# Fitting a nanobody to an aromatic loop on a DUF3892 protein

Exposed aromatic rings pose a chemical problem for a binder. Their faces are best shielded from water, but covering them can also bury nearby hydroxyls and backbone groups that need hydrogen-bond partners. This site on a DUF3892 domain-containing protein has just that mixture: a tyrosine and a phenylalanine side by side in a loop, with threonines and serines around them.

The target sequence is: MMSYQITHIRLSSPATSSEHITHVRLSTGQEQTVADVVKSIDSKCEYFYTTYFESRVTVESVHPVGRPAYIRTKGNSLTRDNLLSLPRF

The starting binder, a 118-residue nanobody, is: QVQLVESGGGLVQAGGSLRLSCAASGSISDIFAMGWYRQAPGKERELVAAILVANGNTYYADSVKGRFTISRDNAKNTVYLQMNSLKPEDTAVYYCAAKDLITLKIYWGQGTQVTVSS

Predicted complex (target, then binder):
């Protein structure tokens, strides 16, 4: 199983929810679109990030009806998301 | 390599205040979180307060909410813990901590003693 660390996020403007994340940057320096991340998660790759002093927080894909798929913190049903605490690029 | 230097600890009467400081130096460009842990005799080290470098968002342990305030001076790479309404149960060694975004490594300061007398 491949695990990827997200270190930075890019959001569409103007945006304050995880639904507006468009790109991620990984700890390797690789950049991926949110669509690529969703596809990888759906294929059983793990994505995670860190916030404050937690070592791993798991990222999940979400497939809303009639809207594009997006990513969020696993188990978070709210639009406000600790994933948004990551630095931007 | 990140170095953290704490200051501001001491002895204070219950109900009093202290302000802790922690200056970060070295390879700090990837530090994304700074904060304070404490360890009382016979207890596990616990996270007290934390602040995110990028956006200033804060976290507080329930036992200190409303009494302690964490803040950061970005220009000086220094984090502060303002401790008000101190109680004897706040007595502990307080450690500054910083976390590297990429390596996930946590750097620790040397600790500063805070003693709250009744």
């Amino acid at each position: 199983m491949m695990s990827y660390q997200i270190t930075h996020i890019r959001l569409s403007s103007p945006a304050t929810s995880s639904e507006h994340i468009t790109h991620v940057r990984l700890s390797t320096g690789q950049e991926q679109t949110v669509a690529d991340v969703v596809k990888s998660i759906d294929s059983k790759c793990e994505y995670f990030y860190t916030t404050y002093f937690e070592s791993r927080v798991t990222v999940e894909s979400v497939h809303p009806v009639g809207r594009p798929a997006y990513i969020r913190t696993k188990g978070n049903s709210l639009t406000r998301d600790n994933l948004l605490s990551l630095p931007r690029f | 390599q990140v170095q953290l230097v704490e200051s501001g600890g001491g002895l204070v009467q219950a109900g009093g205040s202290l302000r802790l400081s922690c200056a970060a130096s070295g390879s700090i460009s990837d530090i994304f979180a700074m904060g304070w842990y404490r360890q009382a005799p016979g207890k596990e080290r616990e996270l007290v307060a934390a602040i995110l470098v990028a956006n200033g968002n804060t976290y507080y342990a329930d036992s200190v909410k409303g009494r302690f305030t964490i803040s950061r001076d970005n220009a000086k790479n220094t984090v502060y813990l303002q401790m008000n309404s101190l109680k004897p149960e706040d007595t502990a060694v307080y450690y500054c901590a910083a976390k590297d975004l990429i390596t996930l490594k946590i750097y620790w300061g040397q600790g500063t003693q805070v003693t709250v007398s009744s």

All structures and outcomes here come from computation, and none has been measured. Numbering runs sequentially along each chain and follows no antibody scheme.

The target's loop runs from T50 to S55 and carries the rings, Y52 and F53. The site also includes Q5 and T7 on a strand and S85 to R88 near the C-terminus. The nanobody meets it with its framework and all three binding loops, CDR1 to CDR3. Every change is made in the nanobody, and each variant is built on and compared with the working design, the highest-ranked sequence so far.

## K99→G

What happens when K99, in CDR3, becomes glycine? The change is predicted to destabilize the complex severely. The lysine lies against the target's T50 and F53 and hydrogen-bonds to T50 and the backbone of F53 and E54. Its carbon chain can cover a ring while its amine serves polar groups, and glycine presumably fails to replace either function. The variant has no reliably modelled binding position, so K99 stays.

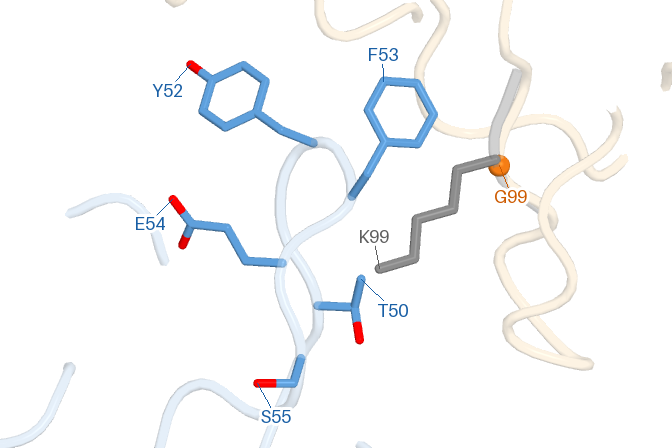
K99→G near the target's T50, F53 and E54, with the old side chain in gray, the new one in orange and target residues in blue. Only one of the repeated predictions is pictured each time, with dashes for its possible hydrogen bonds; the text counts only contacts that most of the models share.

## K99→L and L104→G

How does leucine at 99 fare alongside glycine at 104, also in CDR3? This pair ranks lower and is dropped. Leucine keeps some hydrocarbon bulk but cannot make the lysine's side-chain hydrogen bonds, while glycine removes the side chain that rests on the target's T50. Either loss could matter, and with no dependable model of the complex, their effects cannot be separated.

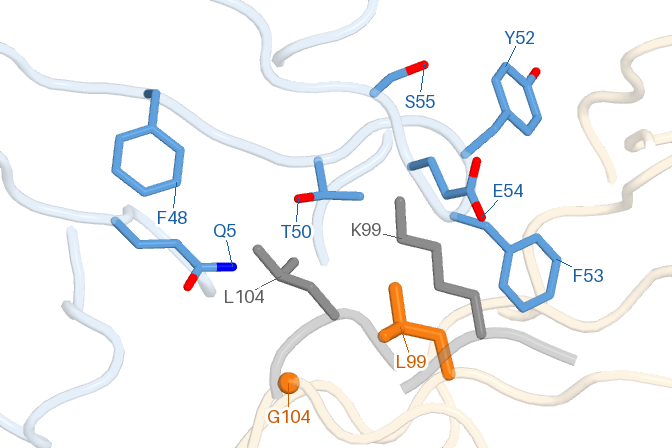
K99→L and L104→G beside the target's Q5, T50, F53 and E54.

## A97→G

Does the single methyl group of A97, at the base of CDR3, make a difference? Removing it is predicted to destabilize the complex. The alanine touches the target's F53, as do the nanobody's Y37, L47 and A50. Glycine may leave a gap beside the ring or loosen the backbone, though the variant's placement is too uncertain to tell. A97 remains.

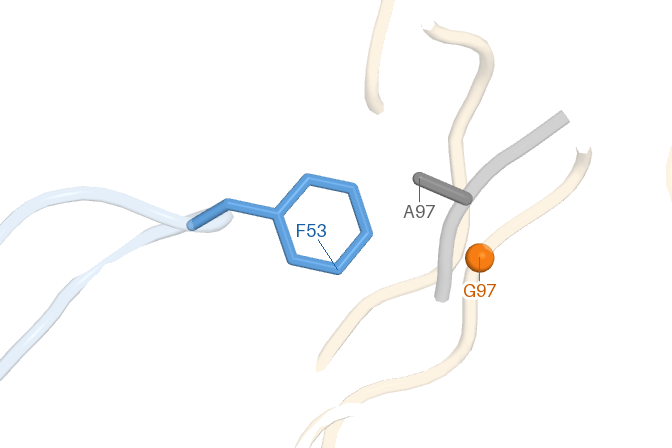
A97→G next to the target's F53.

## L101→F

What does phenylalanine do in place of L101 in CDR3? It ranks lower than the working design. The leucine contacts the target's T7 and P87, and its backbone hydrogen-bonds to Q5. Phenylalanine is also hydrophobic, but its broad, rigid ring may fit this spot less well. No trustworthy bound arrangement emerges, and leucine is retained.

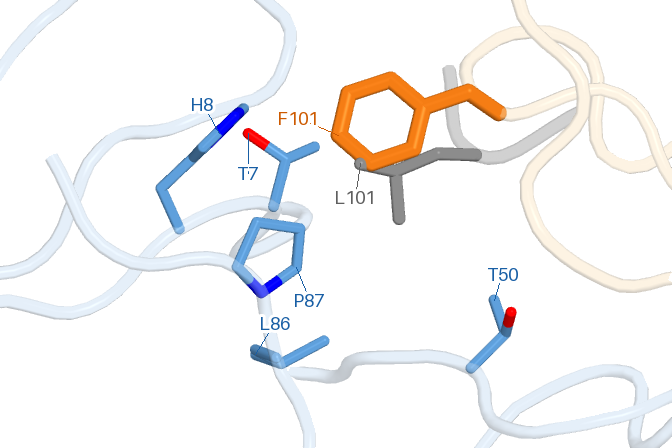
L101→F among the target's T7, H8, L86 and P87.

## G35→I and L101→F

What if L101→F comes with isoleucine at G35, at the end of CDR1? The variant ranks far lower, cannot be placed on the target with confidence, and is discarded. G35 only grazes the target's F53, but a branched side chain there could intrude on the space the ring occupies. Since L101→F alone costs less, the isoleucine probably adds a penalty of its own.

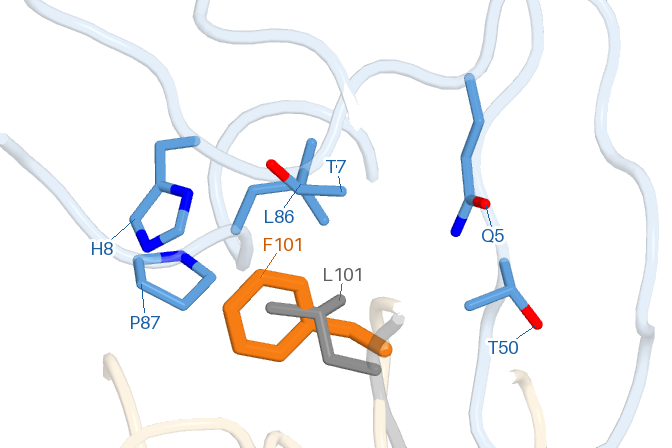
L101→F, one of this variant's two changes, with the target's Q5, T7 and P87.

## L52→V

How does the shorter valine compare with the nanobody's L52, in CDR2? The predicted complex is less stable. Leucine reaches both Y52 and S85 of the target, linking two parts of the site. Valine branches closer to the backbone and may fall short of them, although its own contacts cannot be modelled reliably. The change is not kept.

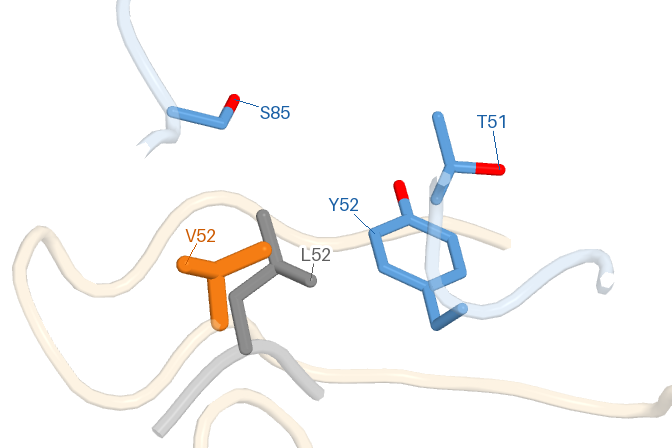
The nanobody's L52→V near the target's T51, Y52 and S85.

## F32→N and K99→Q

What comes of two amides, asparagine at F32 in CDR1 and glutamine at K99? Together they are predicted to destabilize the complex greatly. F32 covers the target's T50 and T51, and asparagine offers much less surface. Glutamine can donate hydrogen bonds, but lacks lysine's reach and charge. The binding position becomes uncertain, neither change can be singled out, and both are set aside.

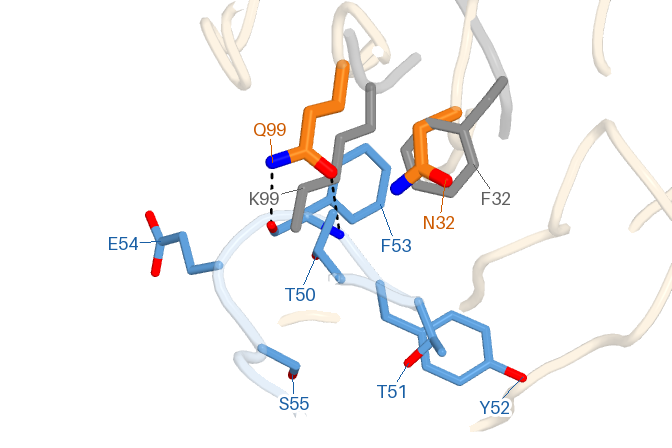
F32→N and K99→Q along the target's loop from T50 to S55.

## L52→P

And if the nanobody's L52 becomes proline? This variant ranks lower, without a convincing bound structure. Like valine, proline lacks the leucine's reach toward the target's Y52 and S85, and it also constrains the backbone of CDR2. The starting sequence is still the working design.

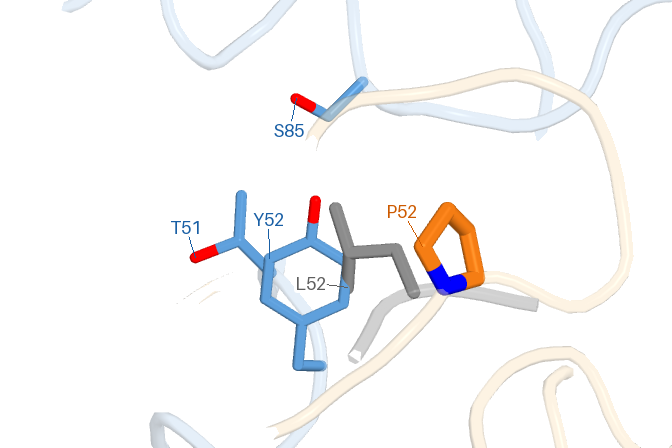
The nanobody's L52→P beside the target's T51, Y52 and S85.

## Y59→K

What is the effect of lysine at Y59, in CDR2? It is predicted to stabilize the complex, and the variant becomes the working design. Both the tyrosine and the lysine lie against the target's Y52, so that contact does not seem to require a second ring. Meanwhile, the backbone hydrogen bond from the nanobody's T58 to the target's Y52 disappears. The contacts therefore do not explain the gain.

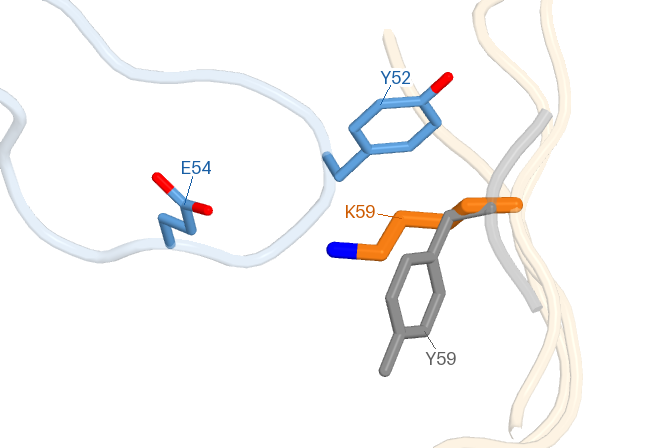
Y59→K with the target's Y52 and E54.

## F32→H and K59→Y

How does histidine at 32 do when position 59 returns to tyrosine? The combination ranks lower, so the working design keeps F32 and K59. Histidine holds the contacts with the target's T50 and T51 and adds a hydrogen bond to the backbone of T51, while tyrosine still meets the target's Y52. Giving up the favorable lysine could account for the drop, which leaves the histidine's own effect open.

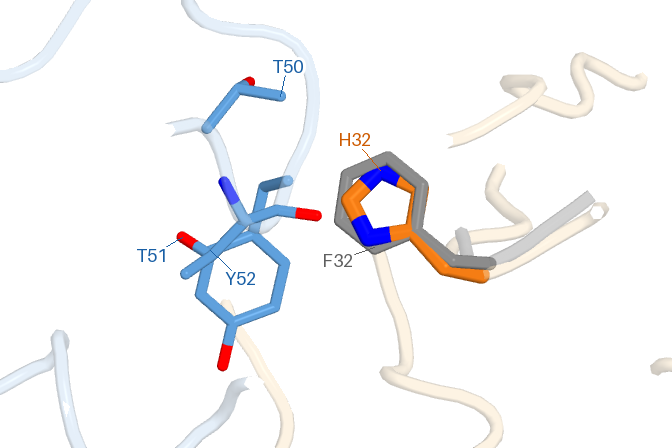
F32→H, one of the two changes, beside the target's T50, T51 and Y52.

## G35→N

What does a polar side chain, asparagine, do at G35? The prediction is a sharply destabilized complex, with no settled position for the nanobody. Where glycine just brushes the target's F53, an amide would take up room and might be buried without hydrogen-bond partners. Crowding would explain both this result and the isoleucine one. Glycine stays.

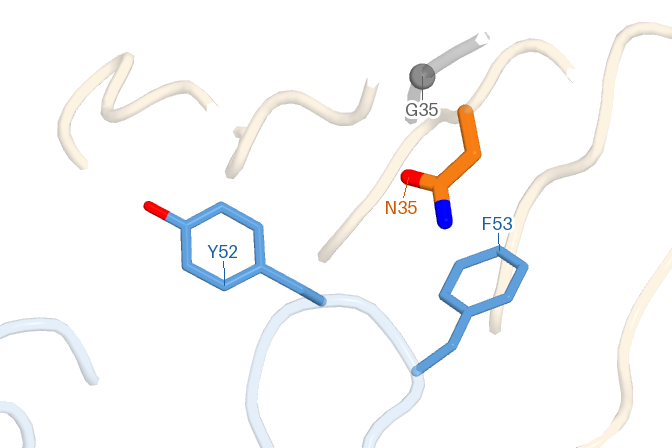
G35→N near the target's Y52 and F53.

## K99→T

How does threonine compare with K99? It ranks far lower and is not adopted. In the working design, the lysine lies along the target's F53 and hydrogen-bonds to T50 and the backbone of E54. Threonine has a hydroxyl but is probably too short for these tasks, and its complex cannot be modelled with confidence. All the replacements tried here give up both length and positive charge.

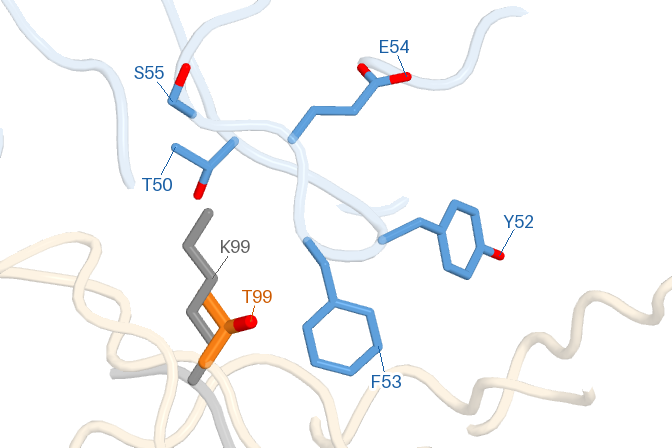
K99→T against the target's T50, F53, E54 and S55.

## G35→S

Does a side chain as small as serine behave differently at G35? It too is predicted to destabilize the complex heavily, leaving the binding position unresolved. With large, small, polar and nonpolar replacements all faring badly, the likeliest inference is that the target's F53 needs the space glycine leaves. An effect on the nanobody's own fold is also possible. G35 is retained.

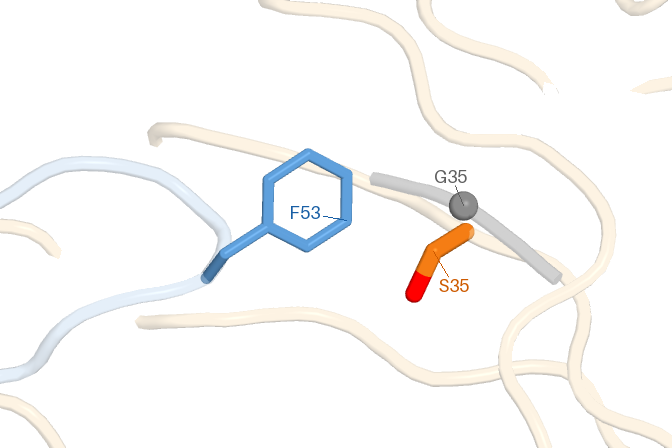
G35→S next to the target's F53.

## N55→Y

What follows when N55, in CDR2, becomes tyrosine? The variant ranks higher and takes over as the working design. Asparagine makes only glancing contact with the target's S85. Tyrosine rests against S85 and P87 and hydrogen-bonds to the backbone of R88, and the nanobody's T58 regains its backbone bond to the target's Y52. A ring with a polar tip plausibly suits this stretch, which offers both a proline surface and backbone partners.

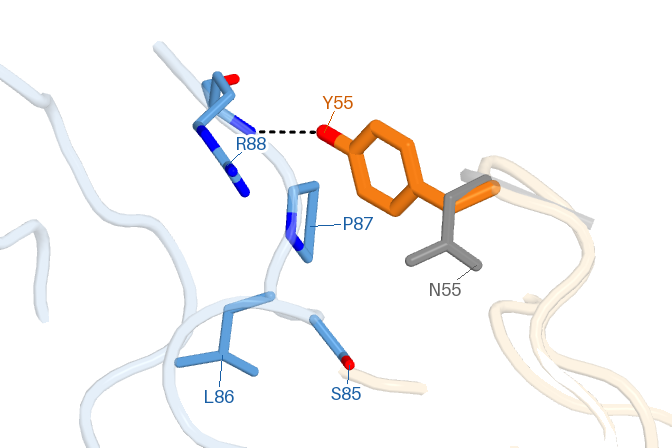
N55→Y alongside the target's S85, L86, P87 and R88.

## N57→L

How does leucine serve at nearby N57, also in CDR2? A less stable complex is predicted, and asparagine stays. It lightly touches the target's Y52 and S85, whereas leucine keeps only the faint contact with Y52. The backbone bond from the nanobody's T58 is lost as well, though Y59→K ranks higher despite the same loss. A hydrophobic side chain seems to find little to cover here.

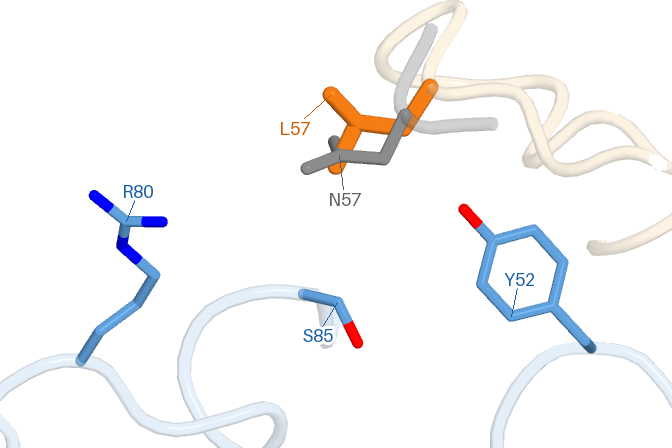
N57→L near the target's Y52, R80 and S85.

## F32→H

What does histidine at 32 do by itself, with K59 and Y55 in place? It is predicted to stabilize the complex and joins the working design. Histidine touches the target's T50 and T51 just as phenylalanine does, so the contacts give no clear reason, though a more polar ring may suit two threonines. The result suggests that the earlier pairing suffered from restoring Y59, with the caveat that position 55 has changed since.

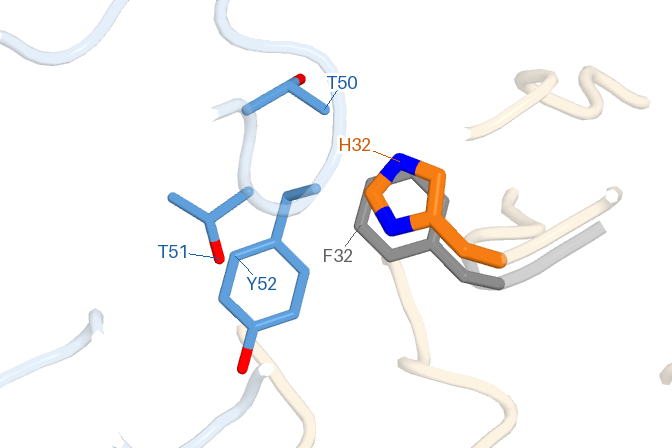
F32→H with the target's T50, T51 and Y52.

## N57→D and I106→M

What about aspartate at 57 together with methionine at I106, in CDR3? The pair ranks higher, and both changes are carried forward. Aspartate turns a marginal contact into a hydrogen bond with the target's S85, a natural partnership for a carboxylate and a serine. Methionine contacts the target's F53 as isoleucine does, and the nanobody's A33 now touches that ring too. Either change, or both, could supply the gain.

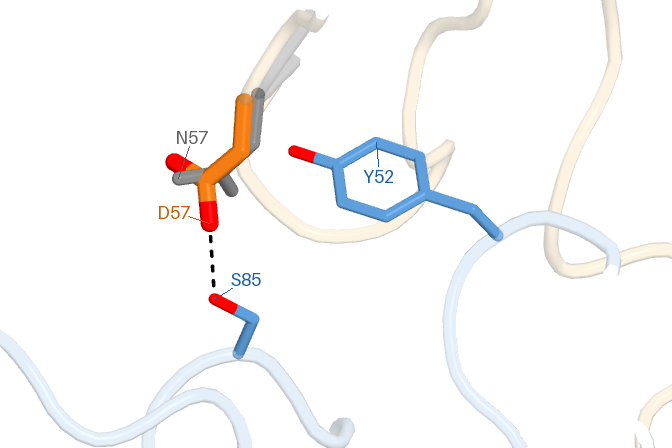
N57→D, one of the two changes, beside the target's Y52 and S85.

## L52→F

How does a larger residue, phenylalanine, fare at the nanobody's L52? The ranking falls steeply, and leucine stays. In the working design, leucine contacts only the target's Y52, while phenylalanine reaches T51, Y52 and S85. The wider contact does not explain the drop, although the ring may crowd its surroundings. Together with valine and proline, it suggests that this position depends on leucine's particular size and shape.

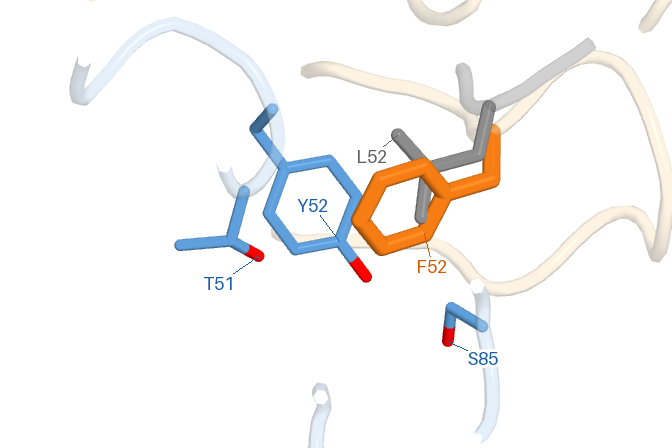
The nanobody's L52→F among the target's T51, Y52 and S85.

## The resulting design

The best design overall carries F32→H, N55→Y, N57→D, Y59→K and I106→M. It ranks far higher than the start, and its interface is predicted with confidence.

Its sequence is: QVQLVESGGGLVQAGGSLRLSCAASGSISDIHAMGWYRQAPGKERELVAAILVAYGDTKYADSVKGRFTISRDNAKNTVYLQMNSLKPEDTAVYYCAAKDLITLKMYWGQGTQVTVSS

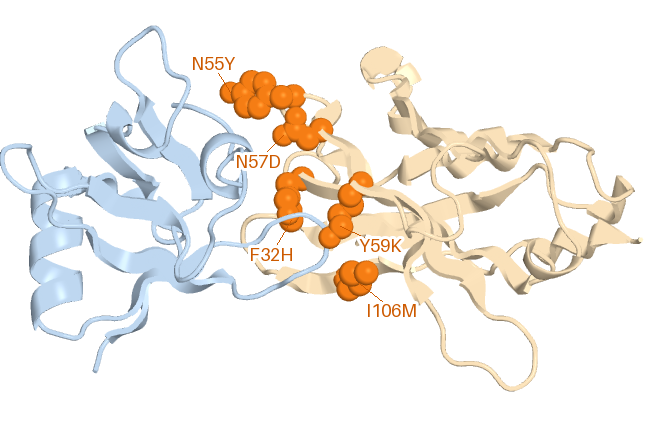
The whole final complex, with the target in pale blue, the nanobody in pale orange and side chains that differ from the start as orange spheres.

## What this target wants from a binder

The predictions favor a close-fitting pocket for the target's F53, lined by the nanobody's A33, Y37, L47, A50, A97, K99 and M106, with glycine at 35. Position 99 does best as the long, charged lysine, which covers the ring and hydrogen-bonds to the surrounding loop, at the target's S55 in the final model. Around the target's Y52, the favored nanobody residues are leucine at 52, lysine at 59 and histidine at 32, with backbone hydrogen bonds helping to hold the loop.

Toward the edges, the models prefer tyrosine at 55 against the target's S85 and R88, and leucine at 101 against its T7 and P87. Aspartate at 57 gives S85 a polar partner, although it is tested only alongside M106.

The predictions argue against any side chain tried at 35, shorter uncharged residues at 99, glycine at 97 and leucine at 57. They also disfavor valine or proline at 52, and phenylalanine at either 52 or 101, where extra hydrophobic bulk appears to be no substitute for the right shape.